# Fitting a minibinder to a YdhG-like protein

How can a small helical protein grip a surface that is partly oily and partly polar? This site on a YdhG-like domain-containing protein from Hydrogenoanaerobacterium saccharovorans mixes aromatic rings with hydroxyl groups and positive charges. Covering a ring can be favorable, but covering a polar group costs energy unless the binder replaces the water it displaces.

Target sequence: MITNPKEELRAYSEIDGEKGESMANNKLVDEYINSKESPQRDWLLLFIDYMRTNYPQIEETISYQMPTYILEKGKNRNYIAFGTPNTHFTLHTMDFDYIQKFHEQYPSSGKGKGCVNVDYSDGDMHKELLHSIDEIIKRHFNRQ

Starting binder, 67 residues: QNEDELFAEEVAAAIVEGKLTPSEALEMILEMQKDGGITDPENIAIELAKFLGADPEQLIEKLKELQ

Backbone model:
Amino acid sequence: MITNPKEELRAYSEIDGEKGESMANNKLVDEYINSKESPQRDWLLLFIDYMRTNYPQIEETISYQMPTYILEKGKNRNYIAFGTPNTHFTLHTMDFDYIQKFHEQYPSSGKGKGCVNVDYSDGDMHKELLHSIDEIIKRHFNRQ
Amino acid sequence: QNEDELFAEEVAAAIVEGKLTPSEALEMILEMQKDGGITDPENIAIELAKFLGADPEQLIEKLKELQ
Repeated sequence: MITNPKEELRAYSEIDGEKGESMANNKLVDEYINSKESPQRDWLLLFIDYMRTNYPQIEETISYQMPTYILEKGKNRNYIAFGTPNTHFTLHTMDFDYIQKFHEQYPSSGKGKGCVNVDYSDGDMHKELLHSIDEIIKRHFNRQ
Repeated sequence: QNEDELFAEEVAAAIVEGKLTPSEALEMILEMQKDGGITDPENIAIELAKFLGADPEQLIEKLKELQ
């Protein structure tokens, strides 16, 4: 196994048997982005480019027709997925404790157990969602 | 194993661990499906019932009530 920056991030990797080779952008995610218009496409580009740049070792896929980043499968299952309904951007995860704290701080984010909603008009929340991505990933891999 | 079986297995494990109630799990499934487009939530409810050892008709009835 060759040591490189991607292997330094191995503690954040979900799929051990595919390490070092999960760097290709998923064509279906690109098709999803291209099927959207403003504001959905603008939000998707921001968050997907963030994932691709900062977490290239995390598997990118489509699950239930949403861009999905698999943190781990099986016993410690977790993910981050992005939804784009007409009126709001949605971040989905199985980090239920983090989501509860987010709802308490931002009551307008809804009441979903595994998701938060952010109106597309609320661009100030971009930074909060990027922070949430970082925290959810850190929380997941620091437990291991 | 297909996508619905894999997801249902993951959700069932969270229910067994006490992280979700079955009702919360059904709501989460519906939210993911609204956001992600066309899916078959009844099939996911059937798979969930299998992993929990529960009656699929009860989960499907609850799912319809939440829709």

All structures and binding outcomes here come from computation, not measurement. Each variant adds one mutation to the best design so far.

## Glutamate 31 to threonine

Q: Following glutamate 31 to threonine, how does the binder compare with the starting design?

A: It is predicted to bind comparably, so the starting design stays. In the binder's second helix, Glu31 rests against target Cys115, which the shorter threonine only grazes. Binder Asp35 also loses contact with target Pro85. The long glutamate appears to contribute little.

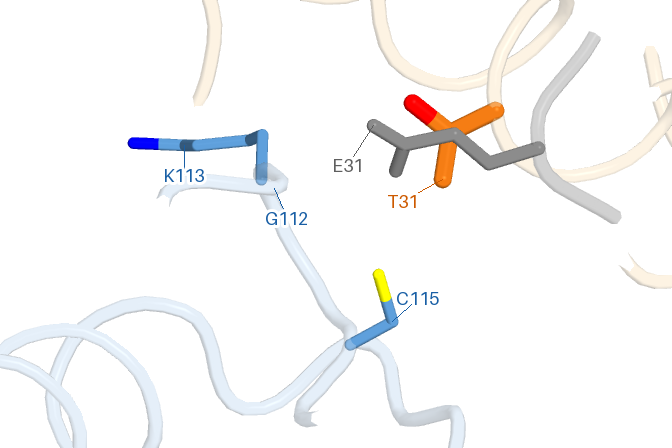
Glutamate 31 to threonine near target Lys113 and Cys115, with the old side chain gray, the new one orange and target residues blue. Only one of the repeated predictions is pictured each time, with dashes for its possible hydrogen bonds; some don't hold up in repeat predictions, and the text doesn't count them.

## Methionine 28 to tyrosine

Q: Does the methionine 28 to tyrosine variant hold onto the target as well as before?

A: No, its predicted hold is weaker. Met28, in the second helix, lies against target Phe96. Tyrosine keeps that contact, reaches target Gly114 and hydrogen bonds to target Tyr79, but binder Phe7 loses its contact with Tyr79. The rigid ring may fit less easily than flexible methionine.

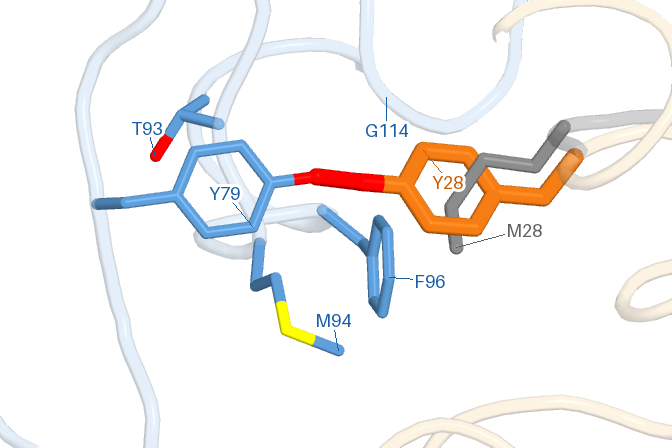
Methionine 28 to tyrosine, with target Tyr79, Phe96 and Gly114.

## Glutamate 31 to aspartate

Q: Would the binder bind better or worse after glutamate 31 to aspartate?

A: Far better, by prediction, and Asp31 is carried forward. It touches target Cys115 as glutamate does. Elsewhere, binder Lys19 no longer sits near the like charge of target Arg143, and binder Phe7 leaves target Tyr79. These shifts hardly explain so large a gain, though a shorter, less mobile side chain may place the negative charge more favorably.

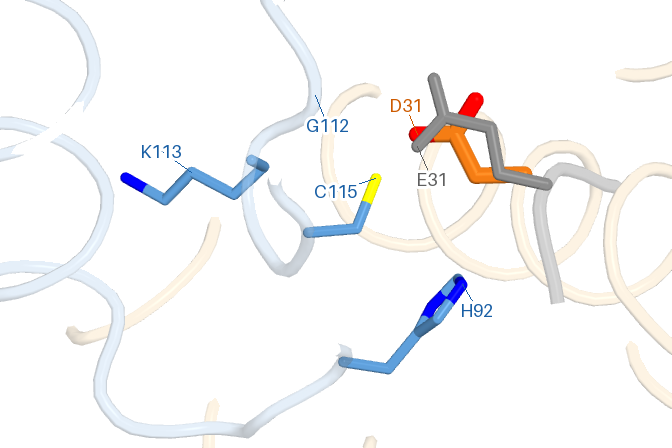
Glutamate 31 to aspartate, with target His92, Lys113 and Cys115.

## Isoleucine 38 to arginine

Q: I'm curious: does isoleucine 38 to arginine leave the target bound more firmly?

A: No, less firmly in the model. From a binder loop, Ile38 presses against target Tyr64, whereas arginine finds no stable partner. Binder Asp4 and Gly37 lose hydrogen bonds to Tyr64, and binder Glu3 loses one to target Ser63. Removing nonpolar support from the ring seems to unsettle the polar bonds around it.

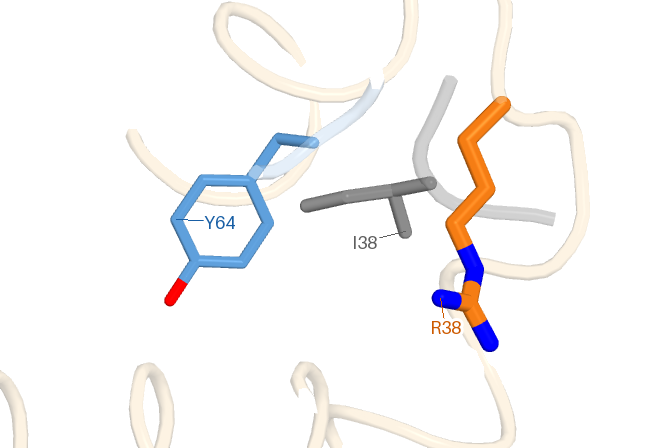
Isoleucine 38 to arginine beside target Tyr64.

## Phenylalanine 7 to glutamine

Q: Following phenylalanine 7 to glutamine, how does the binder compare with the best design so far?

A: It is predicted to bind far worse. Both side chains reach target Tyr64 from the first helix, but with glutamine, binder Glu3 and Asp4 lose hydrogen bonds to target Ser63 and Tyr64, respectively. A polar amide is probably a poor substitute for a broad nonpolar ring.

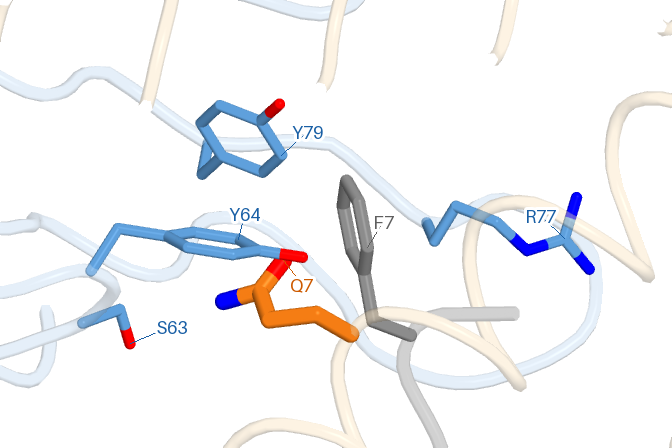
Phenylalanine 7 to glutamine, with target Ser63, Tyr64 and Tyr79.

## Glutamate 3 to aspartate

Q: Does the glutamate 3 to aspartate variant hold on as well as before?

A: No, its computed hold is much weaker. Glu3, early in the first helix, hydrogen bonds to target Ser63 and the backbone of Tyr64. Aspartate still touches Tyr64 but makes neither bond, and binder Asp4 and Gly37 lose their bonds to Tyr64. The charge is unchanged, so reach is the likely issue.

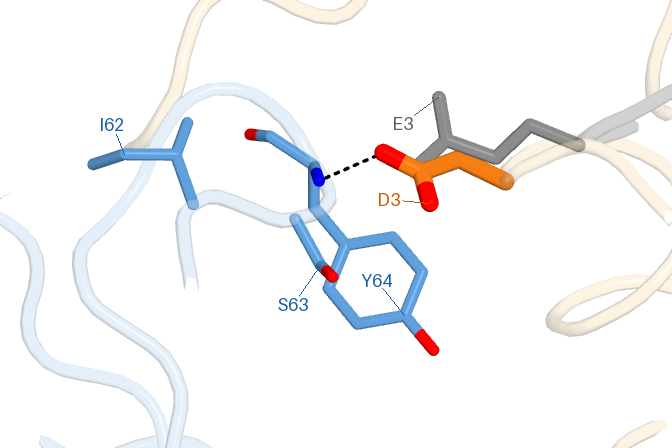
Glutamate 3 to aspartate, with target Ser63 and Tyr64.

## Phenylalanine 7 to valine

Q: Would binding be better or worse after phenylalanine 7 to valine?

A: Much worse, the prediction says. Valine still meets target Tyr64, yet binder Glu3, Asp4 and Gly37 lose hydrogen bonds to target Ser63 or Tyr64. Being nonpolar is apparently not enough, and the position probably needs bulk too.

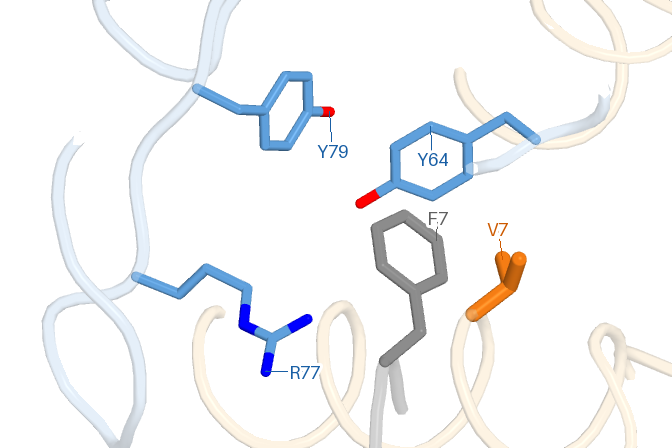
Phenylalanine 7 to valine, with target Tyr64, Arg77 and Tyr79.

## Aspartate 31 to valine

Q: Does aspartate 31 to valine leave the target bound more firmly than the best design so far does?

A: No, far less firmly by prediction. Aspartate sits against target Cys115, while valine only brushes Cys115 and His92. Alongside the glutamate and threonine results, this suggests that the position prefers short length and negative charge together.

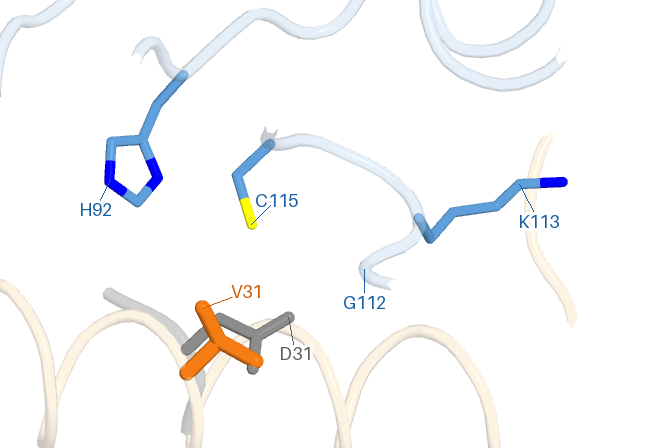
Aspartate 31 to valine, with target His92 and Cys115.

## Methionine 28 to glutamine

Q: Following methionine 28 to glutamine, how does binding compare?

A: It is expected to be far worse. Methionine covers target Phe96, but the glutamine variant yields no reliable bound structure, so its contacts cannot be described. Since the side chains are similar in length, the loss of nonpolar character is a plausible cause.

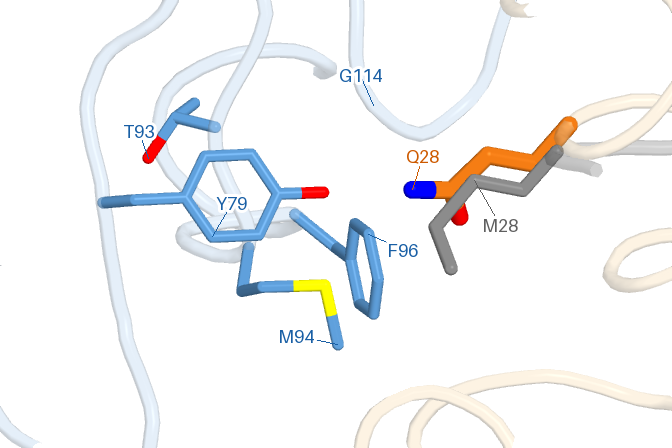
Methionine 28 to glutamine, with target Tyr79, Met94 and Phe96.

## Glutamate 24 to asparagine

Q: Does the glutamate 24 to asparagine variant keep as good a hold on the target?

A: No, it is predicted to hold far less well. In the best design so far, Glu24 on the second helix forms a salt bridge with target Lys113. Asparagine touches the lysine but cannot pair with its charge. It is also shorter, so either difference could matter.

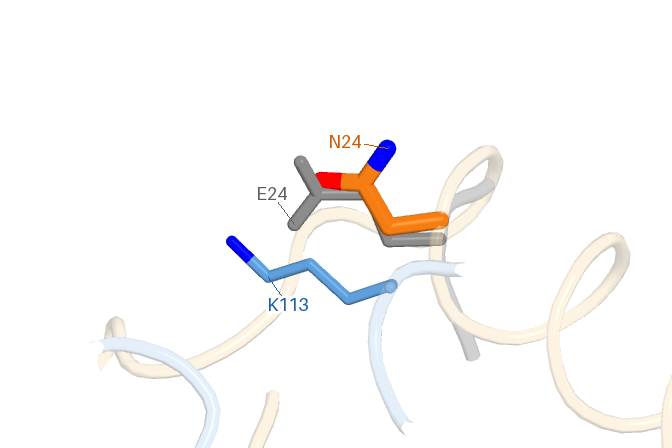
Glutamate 24 to asparagine beside target Lys113.

## Leucine 20 to glutamate

Q: Would the binder bind better or worse after leucine 20 to glutamate?

A: Far worse, as modelled. Leu20, in the loop between the first two helices, nestles against target Phe96 and Lys113. The variant shifts its pose, with Glu20 touching target Met94 and forming a salt bridge to Arg77, while binder Lys19 leaves Phe96. The new charge pair seems unable to repay the lost nonpolar cover.

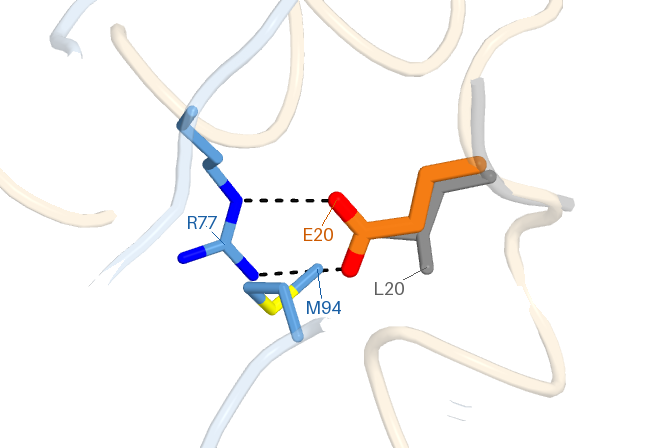
Leucine 20 to glutamate, with target Arg77 and Met94 and the old binder superimposed on the new pose.

## Glutamate 24 to glutamine

Q: I wonder, does glutamate 24 to glutamine leave the target more firmly bound?

A: No, the predicted grip is much looser. Glutamine matches glutamate's length and still lies against target Lys113, but the salt bridge is gone. This points to charge as the feature that both amide replacements lack.

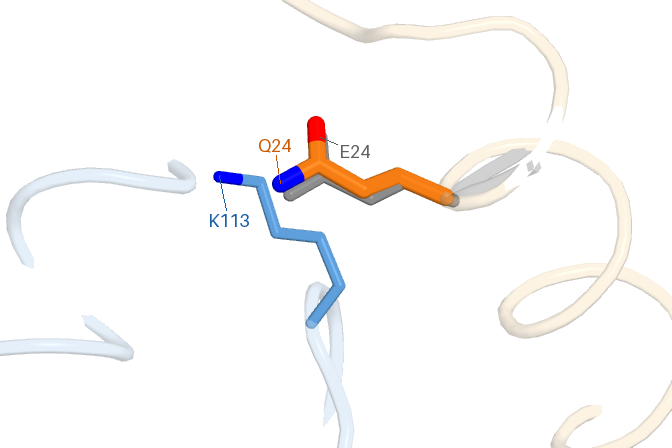
Glutamate 24 to glutamine beside target Lys113.

## Glycine 37 to methionine

Q: Following glycine 37 to methionine, how does the binder compare with the best design so far?

A: It is predicted to bind worse. In the loop after the second helix, Gly37 makes a backbone-to-backbone hydrogen bond with target Tyr64. Methionine trades this for contacts with target Met66, Gly83 and Pro85. Binder Asp35 gains a hydrogen bond to target His88, but Asp31 leaves target Cys115. The added bulk may prevent the loop's close approach.

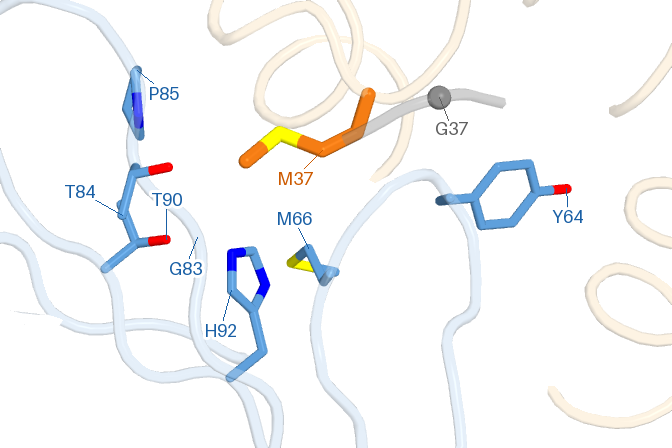
Glycine 37 to methionine, with target Tyr64, Met66, Gly83 and Pro85.

## Isoleucine 38 to valine

Q: Does the isoleucine 38 to valine variant still hold on as well as before?

A: Yes, about as well by prediction, and Ile38 stays. Unlike arginine, valine preserves the contact with target Tyr64. A branched nonpolar side chain seems sufficient, even one a carbon smaller.

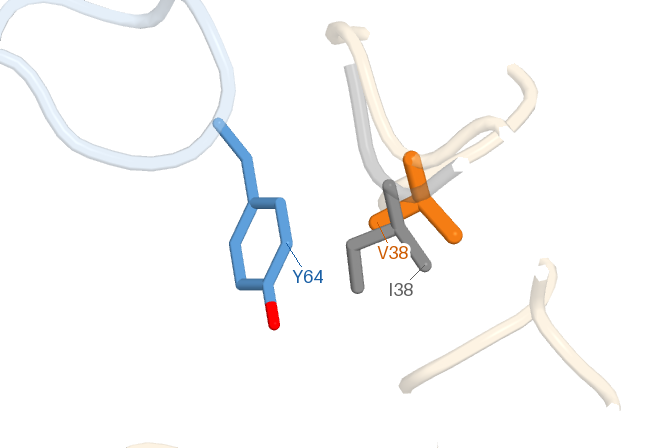
Isoleucine 38 to valine beside target Tyr64.

## Isoleucine 44 to methionine

Q: Would binding be better or worse after isoleucine 44 to methionine?

A: The computed binding is far worse. Ile44 supports target Tyr64 from the third helix, whereas methionine makes no lasting target contact. Binder Glu3, Asp4 and Gly37 lose hydrogen bonds around Ser63 and Tyr64 of the target. Isoleucine's compact shape probably helps seat the ring.

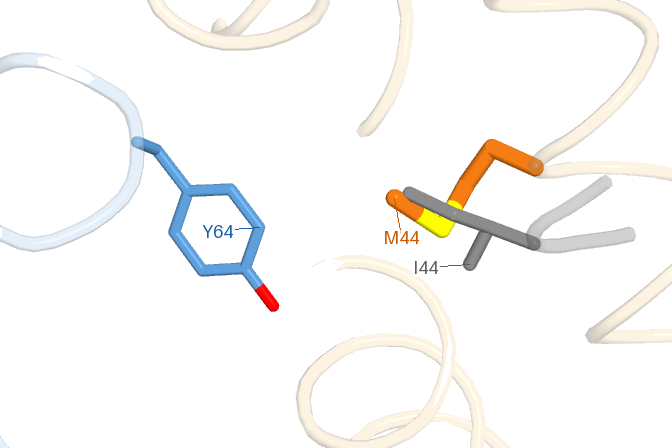
Isoleucine 44 to methionine beside target Tyr64.

## Phenylalanine 7 to methionine

Q: Does phenylalanine 7 to methionine leave the target bound more firmly?

A: No, less firmly in the model, though the drop is smaller than with glutamine or valine. Methionine keeps the contact with target Tyr64, and the surrounding hydrogen bonds survive. Its nonpolar bulk may partly replace the flat aromatic ring.

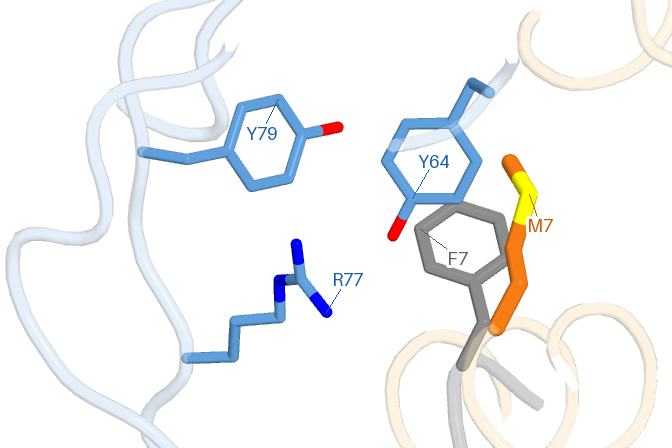
Phenylalanine 7 to methionine, with target Tyr64, Arg77 and Tyr79.

## Threonine 39 to aspartate

Q: Following threonine 39 to aspartate, how does the binder compare with the best design so far?

A: It is predicted to bind better, and Asp39 is kept. Thr39, in the loop before the third helix, has no consistent target contact, and aspartate only skims target Gln65. So light a touch does not explain the gain, although aspartate might steady the loop.

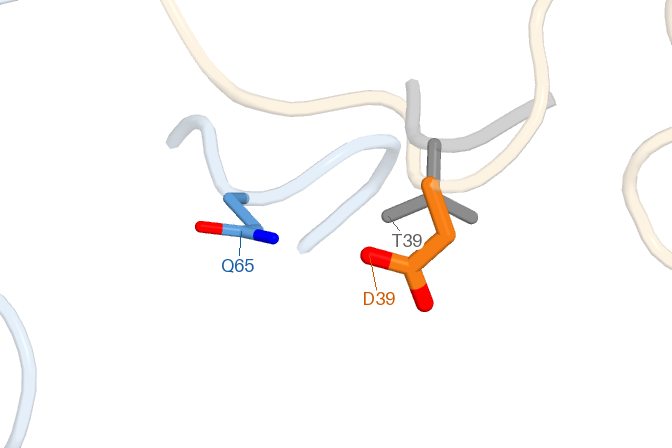
Threonine 39 to aspartate beside target Gln65.

## What this target wants from a binder

The best design overall combines glutamate 31 to aspartate with threonine 39 to aspartate. It is predicted to bind far better than the starting design, with a confidently modelled interface.

Final sequence: QNEDELFAEEVAAAIVEGKLTPSEALEMILDMQKDGGIDDPENIAIELAKFLGADPEQLIEKLKELQ

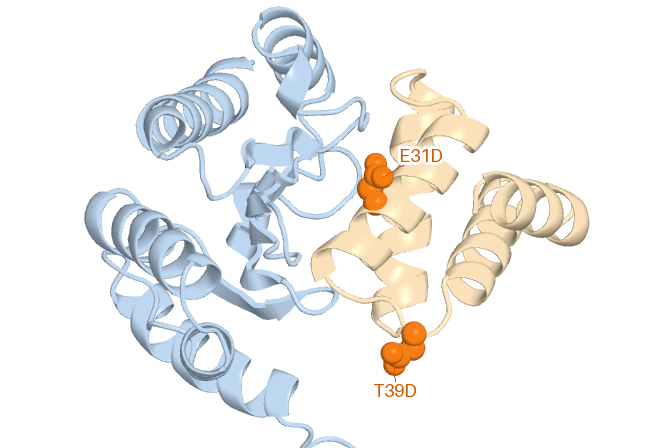
The final complex, with the target pale blue, the binder pale orange and side chains that differ from the start as orange spheres.

The predictions favor a close-fitting cradle for target Tyr64: an aromatic ring at binder position 7, isoleucine at 44, and isoleucine or valine at 38. Around it, they favor a glutamate at 3 that reaches target Ser63 and the Tyr64 backbone, and glycine at 37 for backbone pairing. Binder Asp4 also hydrogen bonds to Tyr64, though it is never varied.

At target Phe96, they favor nonpolar cover from binder Leu20 and Met28, with the charge of binder Glu24 paired to target Lys113. Aspartate is preferred at binder positions 31 and 39, for reasons the contacts leave unclear. Binder Asp35 bonds to target Thr90 and His92, and binder Glu10 pairs with target Arg77, but neither is tested by mutation.

The predictions argue against putting polar side chains in place of the nonpolar cover, shortening Glu3, neutralizing Glu24 or Asp31, and adding bulk at 28 or 37. A new contact is of little use here if it displaces those that already seat the binder.